An arginine on a strand of mitochondrial ribosomal protein S34 from Chloropicon roscoffensis offered a binder both a positive charge and a long side chain to lie against. Around it were hydrophobic and acidic residues, bordered by loops. The binder was a 116-residue nanobody. All structures and binding effects described here were inferred by computation, and none was observed.

Target sequence: MAAPLKQGVKLFEIVKKLPGLGIGRTVTRVTWPSDSYWRIVDVKPKVDGNSGKIWGYKVWKGEKQTSDHCKVFGSAKKVWTLLPKDAHPEKL

Starting nanobody: QVQLVESGGGLVQPRGSLRLSCAASGFVSDIVLRSWYRQAPGKEREMVSTIIMKTGKINYSDSVKGRFTISRDNAKNTVYLHMNSLKPEDTAVYYCNAMQVYRDPWGQGTQVTVSS

Here is the predicted structure of the unmutated complex.
């Protein structure tokens, strides 16, 4: 099968593989426009390590939408991808 | 703008200790998270430790848990990385970082070398 168009994964599939559970990293949904993402600030895994709560802040088209420690909803949906470490909004 | 300056790196023997400092200056009130990262030769930069400025919650990578401690001095706008039980694999350039909404300033890096 040829590689399909970009398909995301559950958010915990990303963070569980990252050192520090991905804190400081940027995630997005595969369908979102440029400069739209969550920055991960805090993670609390459940005992099995495969799910849990994730907090951060959301930026939408370059504009912060939430407080600095807002719960990320929809983490169990298969829609998430990890942005590169230096993929930041353009500097002001 | 926020500027970050690391200090305290150097050459140390295995099982030794070092304390790194990261002083922040400028508009420090907007910092969400202060972090230490490191980059060993031929490897990608990796997270070592973080502290959430609003809550004080601390996280460590698995490779340093139990050996390294992050702390802060808010009066000096400085975070520290206390490194104990150092191993040759801890040899790296250590960078501090501040997470802001629109910028992620980095320090210049400080070299830590653990001789075998």
């Amino acid at each position: 099968m040829a590689a399909p168009l970009k398909q995301g994964v559950k958010l915990f599939e990303i963070v569980k593989k990252l050192p520090g559970l991905g804190i400081g990293r940027t995630v997005t949904r595969v369908t979102w426009p440029s400069d739209s993402y969550w920055r991960i600030v805090d993670v609390k895994p459940k005992v099995d390590g495969n799910s849990g709560k994730i907090w951060g802040y959301k930026v939408w088209k370059g504009e912060k939408q939430t407080s600095d420690h807002c719960k990320v909803f929809g983490s169990a949906k298969k829609v998430w991808t990890l942005l590169p470490k230096d993929a930041h909004p353009e500097k002001l | 703008q926020v500027q970050l300056v690391e200090s305290g790196g150097g050459l140390v023997q295995p099982r030794g200790s070092l304390r790194l400092s990261c002083a922040a200056s400028g508009f420090v009130s907007d910092i969400v998270l202060r972090s230490w990262y490191r980059q060993a030769p031929g490897k990608e930069r990796e997270m070592v430790s973080t502290i959430i400025m609003k809550t004080g919650k601390i996280n460590y990578s698995d490779s340093v848990k139990g050996r390294f401690t992050i702390s802060r001095d808010n009066a000096k706008n400085t975070v520290y990385l206390h490194m104990n039980s150092l191993k040759p694999e801890d040899t790296a350039v250590y960078y501090c970082n501040a997470m802001q909404v629109y910028r992620d300033p980095w320090g210049q890096g400080t070299q830590v070398t653990v001789s075998s």

Residues were numbered sequentially along each chain, without an antibody numbering scheme. In the starting model, that arginine, the target's R39, formed a salt bridge with D104 of the nanobody's CDR3 and lay against M99 of the same loop. CDR1 rested on target residues I23, V41, Y57 and D68, and CDR2 on I23, V41 and D42. Each variant was made from the current lead, initially this design, and compared with it.

The first variant carried L33S in CDR1, where the leucine had rested against the target's I23. Predicted affinity decreased, and the model could not place the variant with confidence. Serine is short and polar, so it probably left a hydrophobic surface poorly covered.

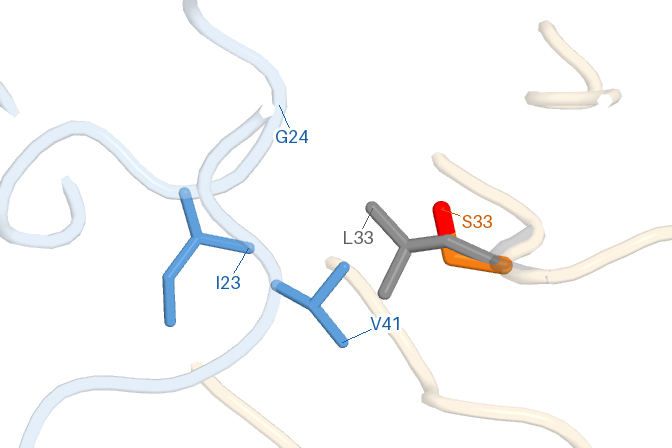
L33S, overlaid on the earlier pose, with the old side chain gray, the new one orange and target residues I23, G24 and V41 blue. Throughout, dashed lines are the polar contacts of just the one model drawn; the text counts only contacts that most of the models share.

In CDR2, K57R replaced a lysine that lay against the target's D42 and formed a salt bridge with it. Predicted affinity was higher, and this variant became the current lead. The arginine kept both interactions, despite coming near the target's positively charged K44, and the binder's N59 gained a hydrogen bond to D42. The broad guanidinium group may have engaged the carboxylate better than lysine's amine had.

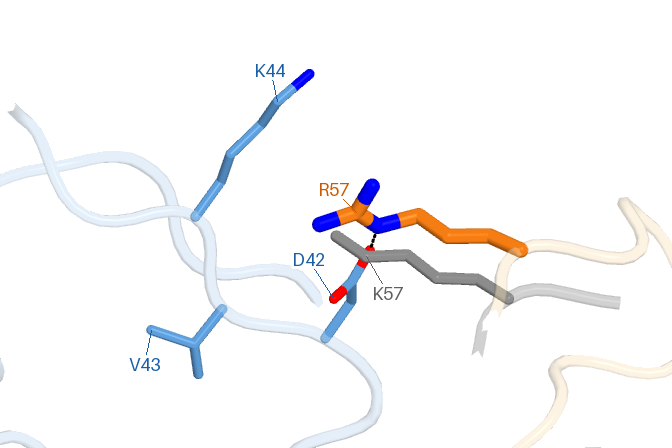
K57R beside target residues D42, V43 and K44.

I52W, also in CDR2, changed an isoleucine that touched the target's V41 and D42. The variant was expected to be a much weaker binder. No reliable pose emerged, perhaps because the indole ring was too bulky for the space.

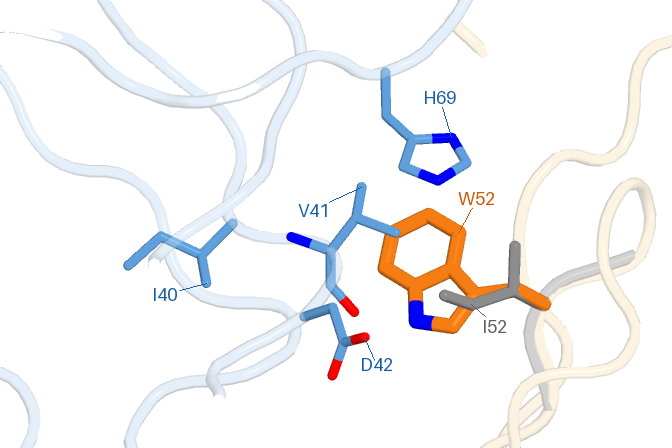
I52W, overlaid on the earlier pose, with target residues I40, V41, D42 and H69.

The CDR3 residue V101 lay against the target's Y57 and K64, and its backbone hydrogen-bonded to R39. With V101E, predicted affinity fell sharply, and the binding mode became uncertain. A nearby lysine might seem to invite glutamate, but the valine had probably used the hydrocarbon part of K64, along with the tyrosine ring, where a carboxylate would be costly to bury.

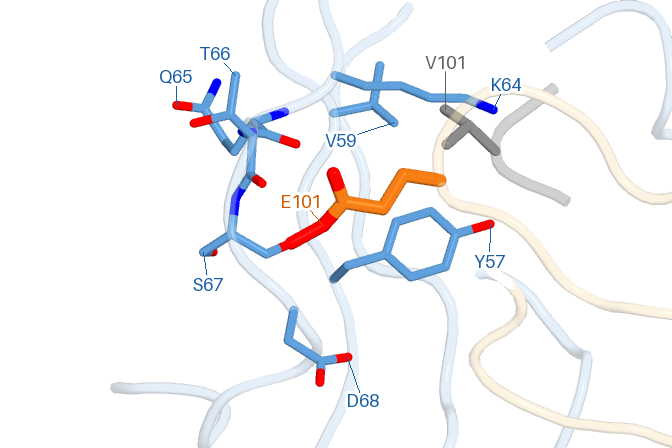
V101E among target residues Y57, V59, K64 and D68.

R57I exchanged the arginine paired with the target's D42 for a branched hydrocarbon. Predicted binding was greatly reduced, and no dependable complex was obtained. Isoleucine could not form the salt bridge, which was the likely cause.

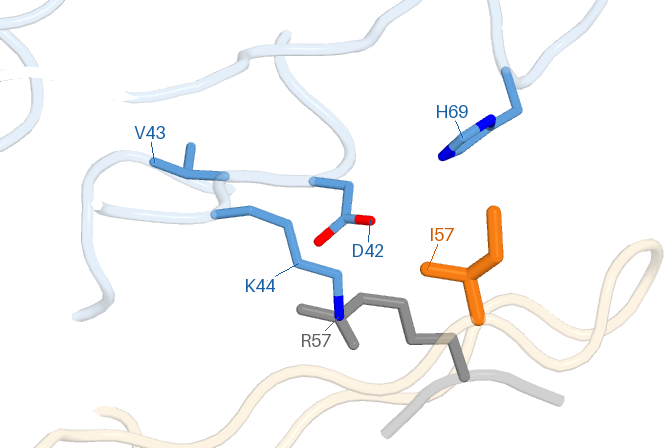
R57I near target residues D42, V43, K44 and H69.

In CDR3, M99L altered a methionine that reached the target's G24, R39 and Y57. Predicted affinity was lower. Leucine retained only the R39 contact, suggesting that the longer, unbranched methionine fitted this surface more fully.

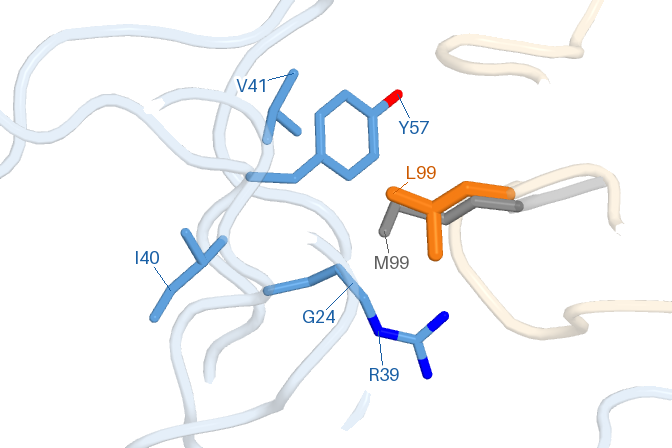
M99L with target residues G24, R39, V41 and Y57.

One variant combined L33W, K54A and M99W. In the current lead, L33 grazed the target's I23 and V41, K54 of CDR2 lay against D68 in a salt bridge, and M99 touched G24, R39 and Y57. Predicted affinity decreased steeply, leaving no trustworthy pose. Crowding by either tryptophan or loss of the charge pair could have been responsible, and their effects could not be separated.

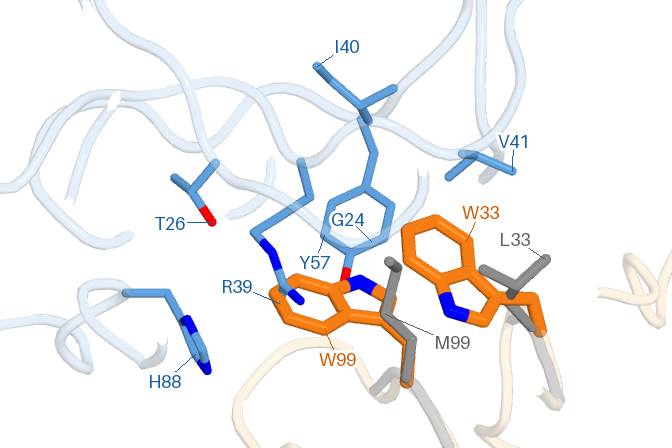
M99W and L33W, overlaid on the earlier pose, with target residues G24, R39, V41 and Y57.

I52K put a positive charge in place of the isoleucine touching the target's V41 and D42. Predicted affinity was far lower, and the model settled on no convincing arrangement. Although D42 was close, lysine may have been unable to pair with it from a spot bordered by V41, particularly with the binder's R57 already engaging it.

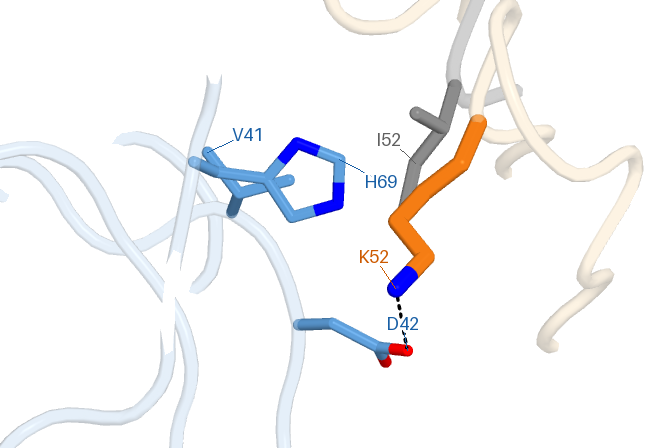
I52K beside target residues V41, D42 and H69.

With R57M, the arginine bridging to the target's D42 gave way to another long, flexible side chain. This variant was expected to be a far weaker binder, and its pose was unresolved. Taken with the isoleucine result, this implied that length and hydrophobic contact could not substitute for positive charge.

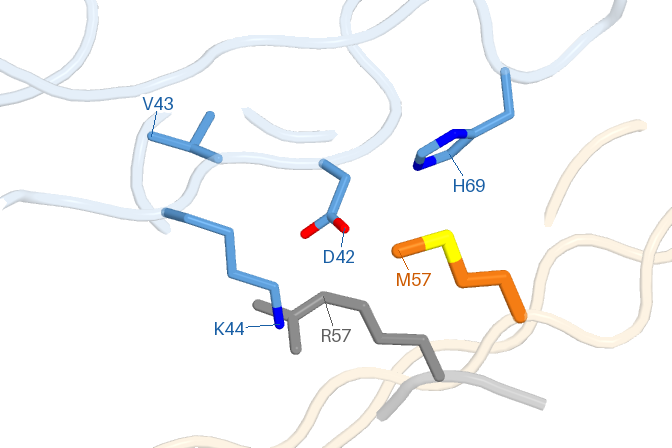
R57M near target residues D42, V43, K44 and H69.

T50L, M99W and Y102N were introduced together. T50 of CDR2 had touched the target's I23, M99 had covered G24, R39 and Y57, and Y102 of CDR3 had hydrogen-bonded to the backbone of K64. Predicted binding was severely reduced, with no credible placement on the target. M99W had now appeared in two such variants, which made its bulk a suspect, but it was never tested alone.

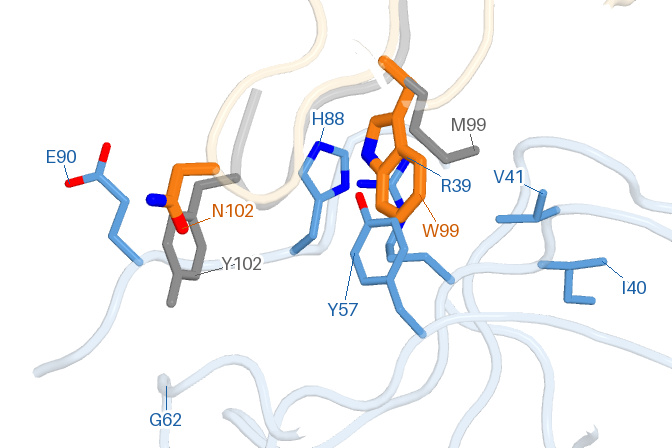
M99W and Y102N, overlaid on the earlier pose, with target residues R39, Y57, G62 and H88.

Y102F removed only the hydroxyl from the tyrosine that hydrogen-bonded to the target's K64 backbone. Predicted affinity increased, and the mutation was carried forward into the current lead. The phenylalanine lay against target residues V59, G62, E63, P89 and E90, while its backbone hydrogen-bonded to H88. Without a polar tip to satisfy, the ring was apparently free to settle between the target's loops, more than repaying the lost bond.

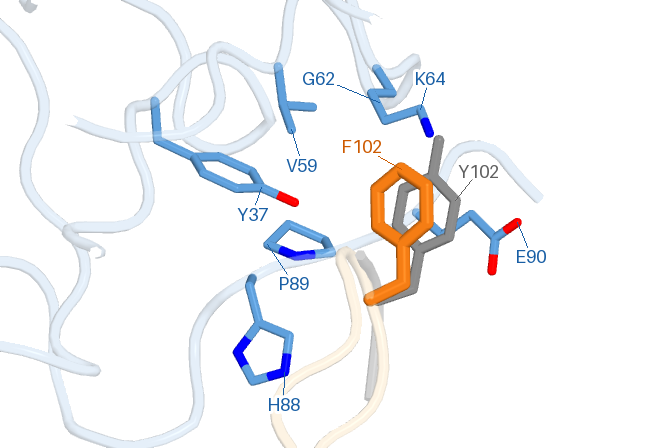
Y102F among target residues V59, G62, K64, H88, P89 and E90.

L33Q substituted an amide for the leucine that lightly brushed the target's I23 and V41. Predicted affinity dropped substantially. Glutamine made the same faint contacts, but in CDR3 the V101 backbone lost its hydrogen bond to the target's R39, and F102 lost its bond to H88 and its contact with P89. A polar group on this hydrophobic patch may have shifted the whole nanobody, although the local contacts did not show how.

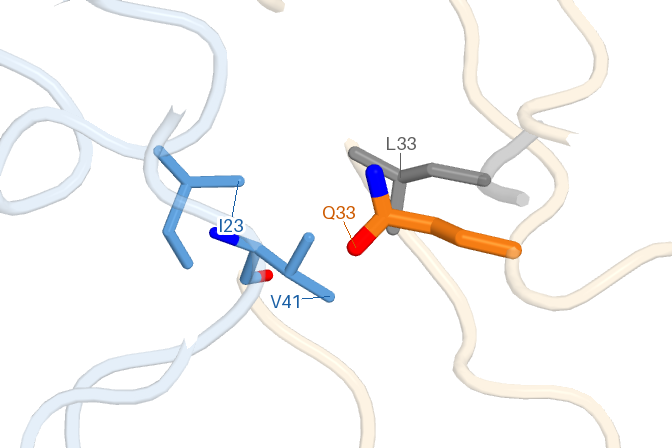
L33Q beside target residues I23 and V41.

Another variant brought together I52R, F102Y and D104G. I52 had touched the target's V41 and D42, F102 had lain between V59 and the loops bearing E63 and P89, and D104 had paired with R39 while sitting near the like-charged D86. Predicted affinity was much lower, and no pose could be assigned reliably. Restoring the tyrosine undid an earlier gain, but the added charge near V41 and the missing salt bridge could also have contributed.

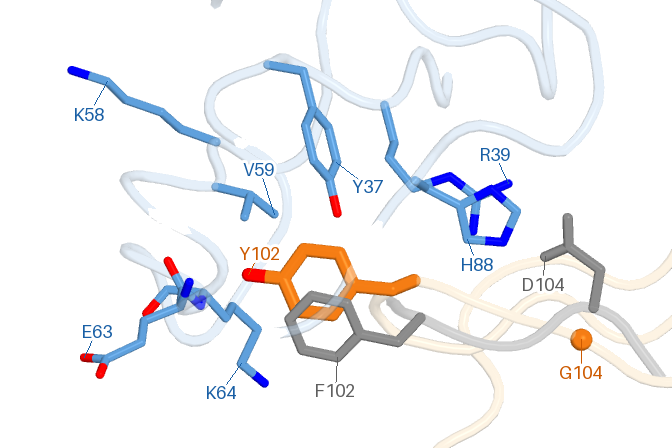
F102Y and D104G, overlaid on the earlier pose, with target residues R39, V59, E63, K64 and H88.

L33I swapped the leucine at the edge of the target's I23 and V41 for its isomer. The result was expected to be a weaker binder. Isoleucine pressed against I23, but the binder's N59 lost contact with that residue, and framework residue M47 left the target's G20. Branching closer to the backbone may have displaced these neighbors, so shape seemed to matter here as well as hydrophobicity.

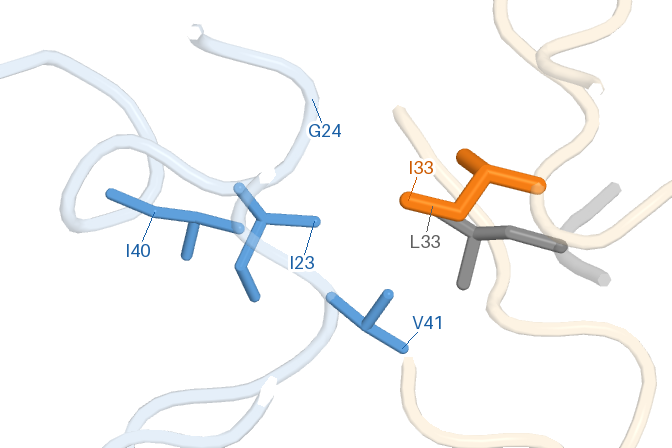
L33I with target residues I23, G24, I40 and V41.

In CDR1, V32I added a methylene group to a valine resting on the target's V41 and Y57. Predicted binding was essentially unchanged, and the current lead was retained. Isoleucine touched the same residues, suggesting room for a slightly larger group. The binder's K54 no longer lay against the target's D68, and the backbones of Q100 and V101 lost hydrogen bonds to R39, without evident net cost.

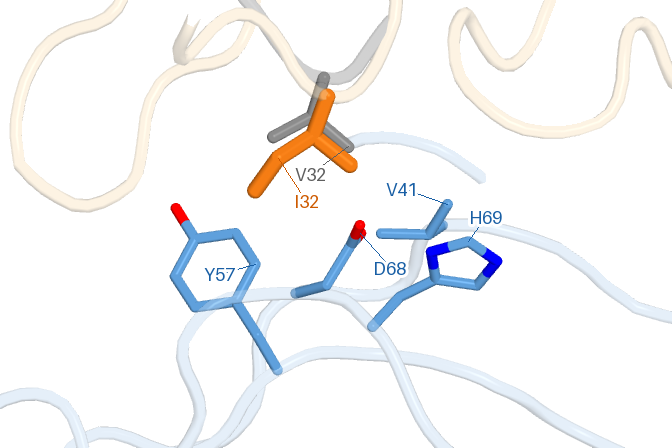
V32I near target residues V41, Y57, D68 and H69.

V32I was then combined with N59L and F102L. V32 had rested on the target's V41 and Y57, N59 of CDR2 had touched I23 and hydrogen-bonded to D42, and F102 had contacted V59, G62, E63, H88, P89 and E90. Predicted binding was improved, and all three mutations entered the current lead. I32 kept the valine's partners, L59 kept only I23, and L102 lay against the target's V59, E63 and K64. The binder's framework residues Y37, R45 and M47 now reached the target's K85, D86 and P19, respectively, while M47 left G20 and I52 drew back from V41 and D42. Since V32I alone had made little difference, the gain probably involved one or both leucines, perhaps through a small repositioning of the nanobody.

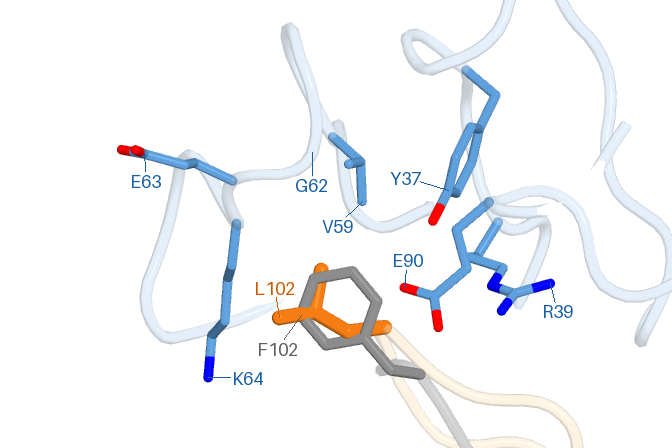
F102L among target residues Y37, V59, G62, E63 and K64.

I52V shortened an isoleucine that by now only skimmed the target's V41. Predicted affinity stayed about the same, and the mutation was not adopted. Valine made no persistent contact with the target. In this background, the position seemed to supply little packing and to tolerate a smaller hydrophobic residue, whereas bulk and charge had been costly earlier.

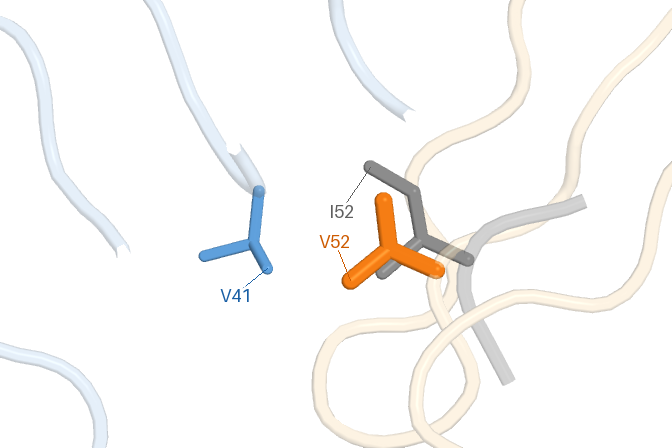
I52V beside target residue V41.

The best design overall differed from the start by V32I, K57R, N59L and Y102L. It was expected to be a much stronger binder than the starting nanobody, although its modelled interface was only moderately certain.

Final nanobody: QVQLVESGGGLVQPRGSLRLSCAASGFVSDIILRSWYRQAPGKEREMVSTIIMKTGRILYSDSVKGRFTISRDNAKNTVYLHMNSLKPEDTAVYYCNAMQVLRDPWGQGTQVTVSS

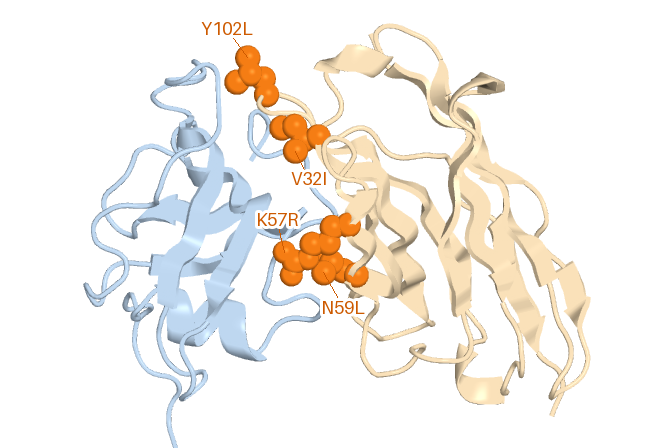
The final complex, with the target pale blue, the binder pale orange and side chains that differ from the start as orange spheres.

The predictions favored a binder that surrounded the target's R39 with CDR3. In the final model, the backbones of Q100, V101 and R103 hydrogen-bonded to that arginine and M99 lay against it, while the binder's D104, N97 and W106 engaged the target's K85. Methionine was preferred to leucine at binder position 99, and valine to glutamate at 101. Position 102 suited a hydrophobic side chain facing the target's V59, either phenylalanine or, alongside other mutations, leucine. Opposite the target's D42, binder position 57 called for a positive charge, with arginine preferred to lysine.

Over the hydrophobic patch formed by the target's I23, V41 and Y57, the predictions favored leucine at binder position 33 and accepted valine or isoleucine at 32 and leucine at 59. They argued against polar residues or isoleucine at 33, tryptophan or lysine at 52, and uncharged replacements at 57. Apart from that charge pair with D42, the target appeared to prefer moderately sized hydrophobic side chains, even where one of its own charged residues lay close by.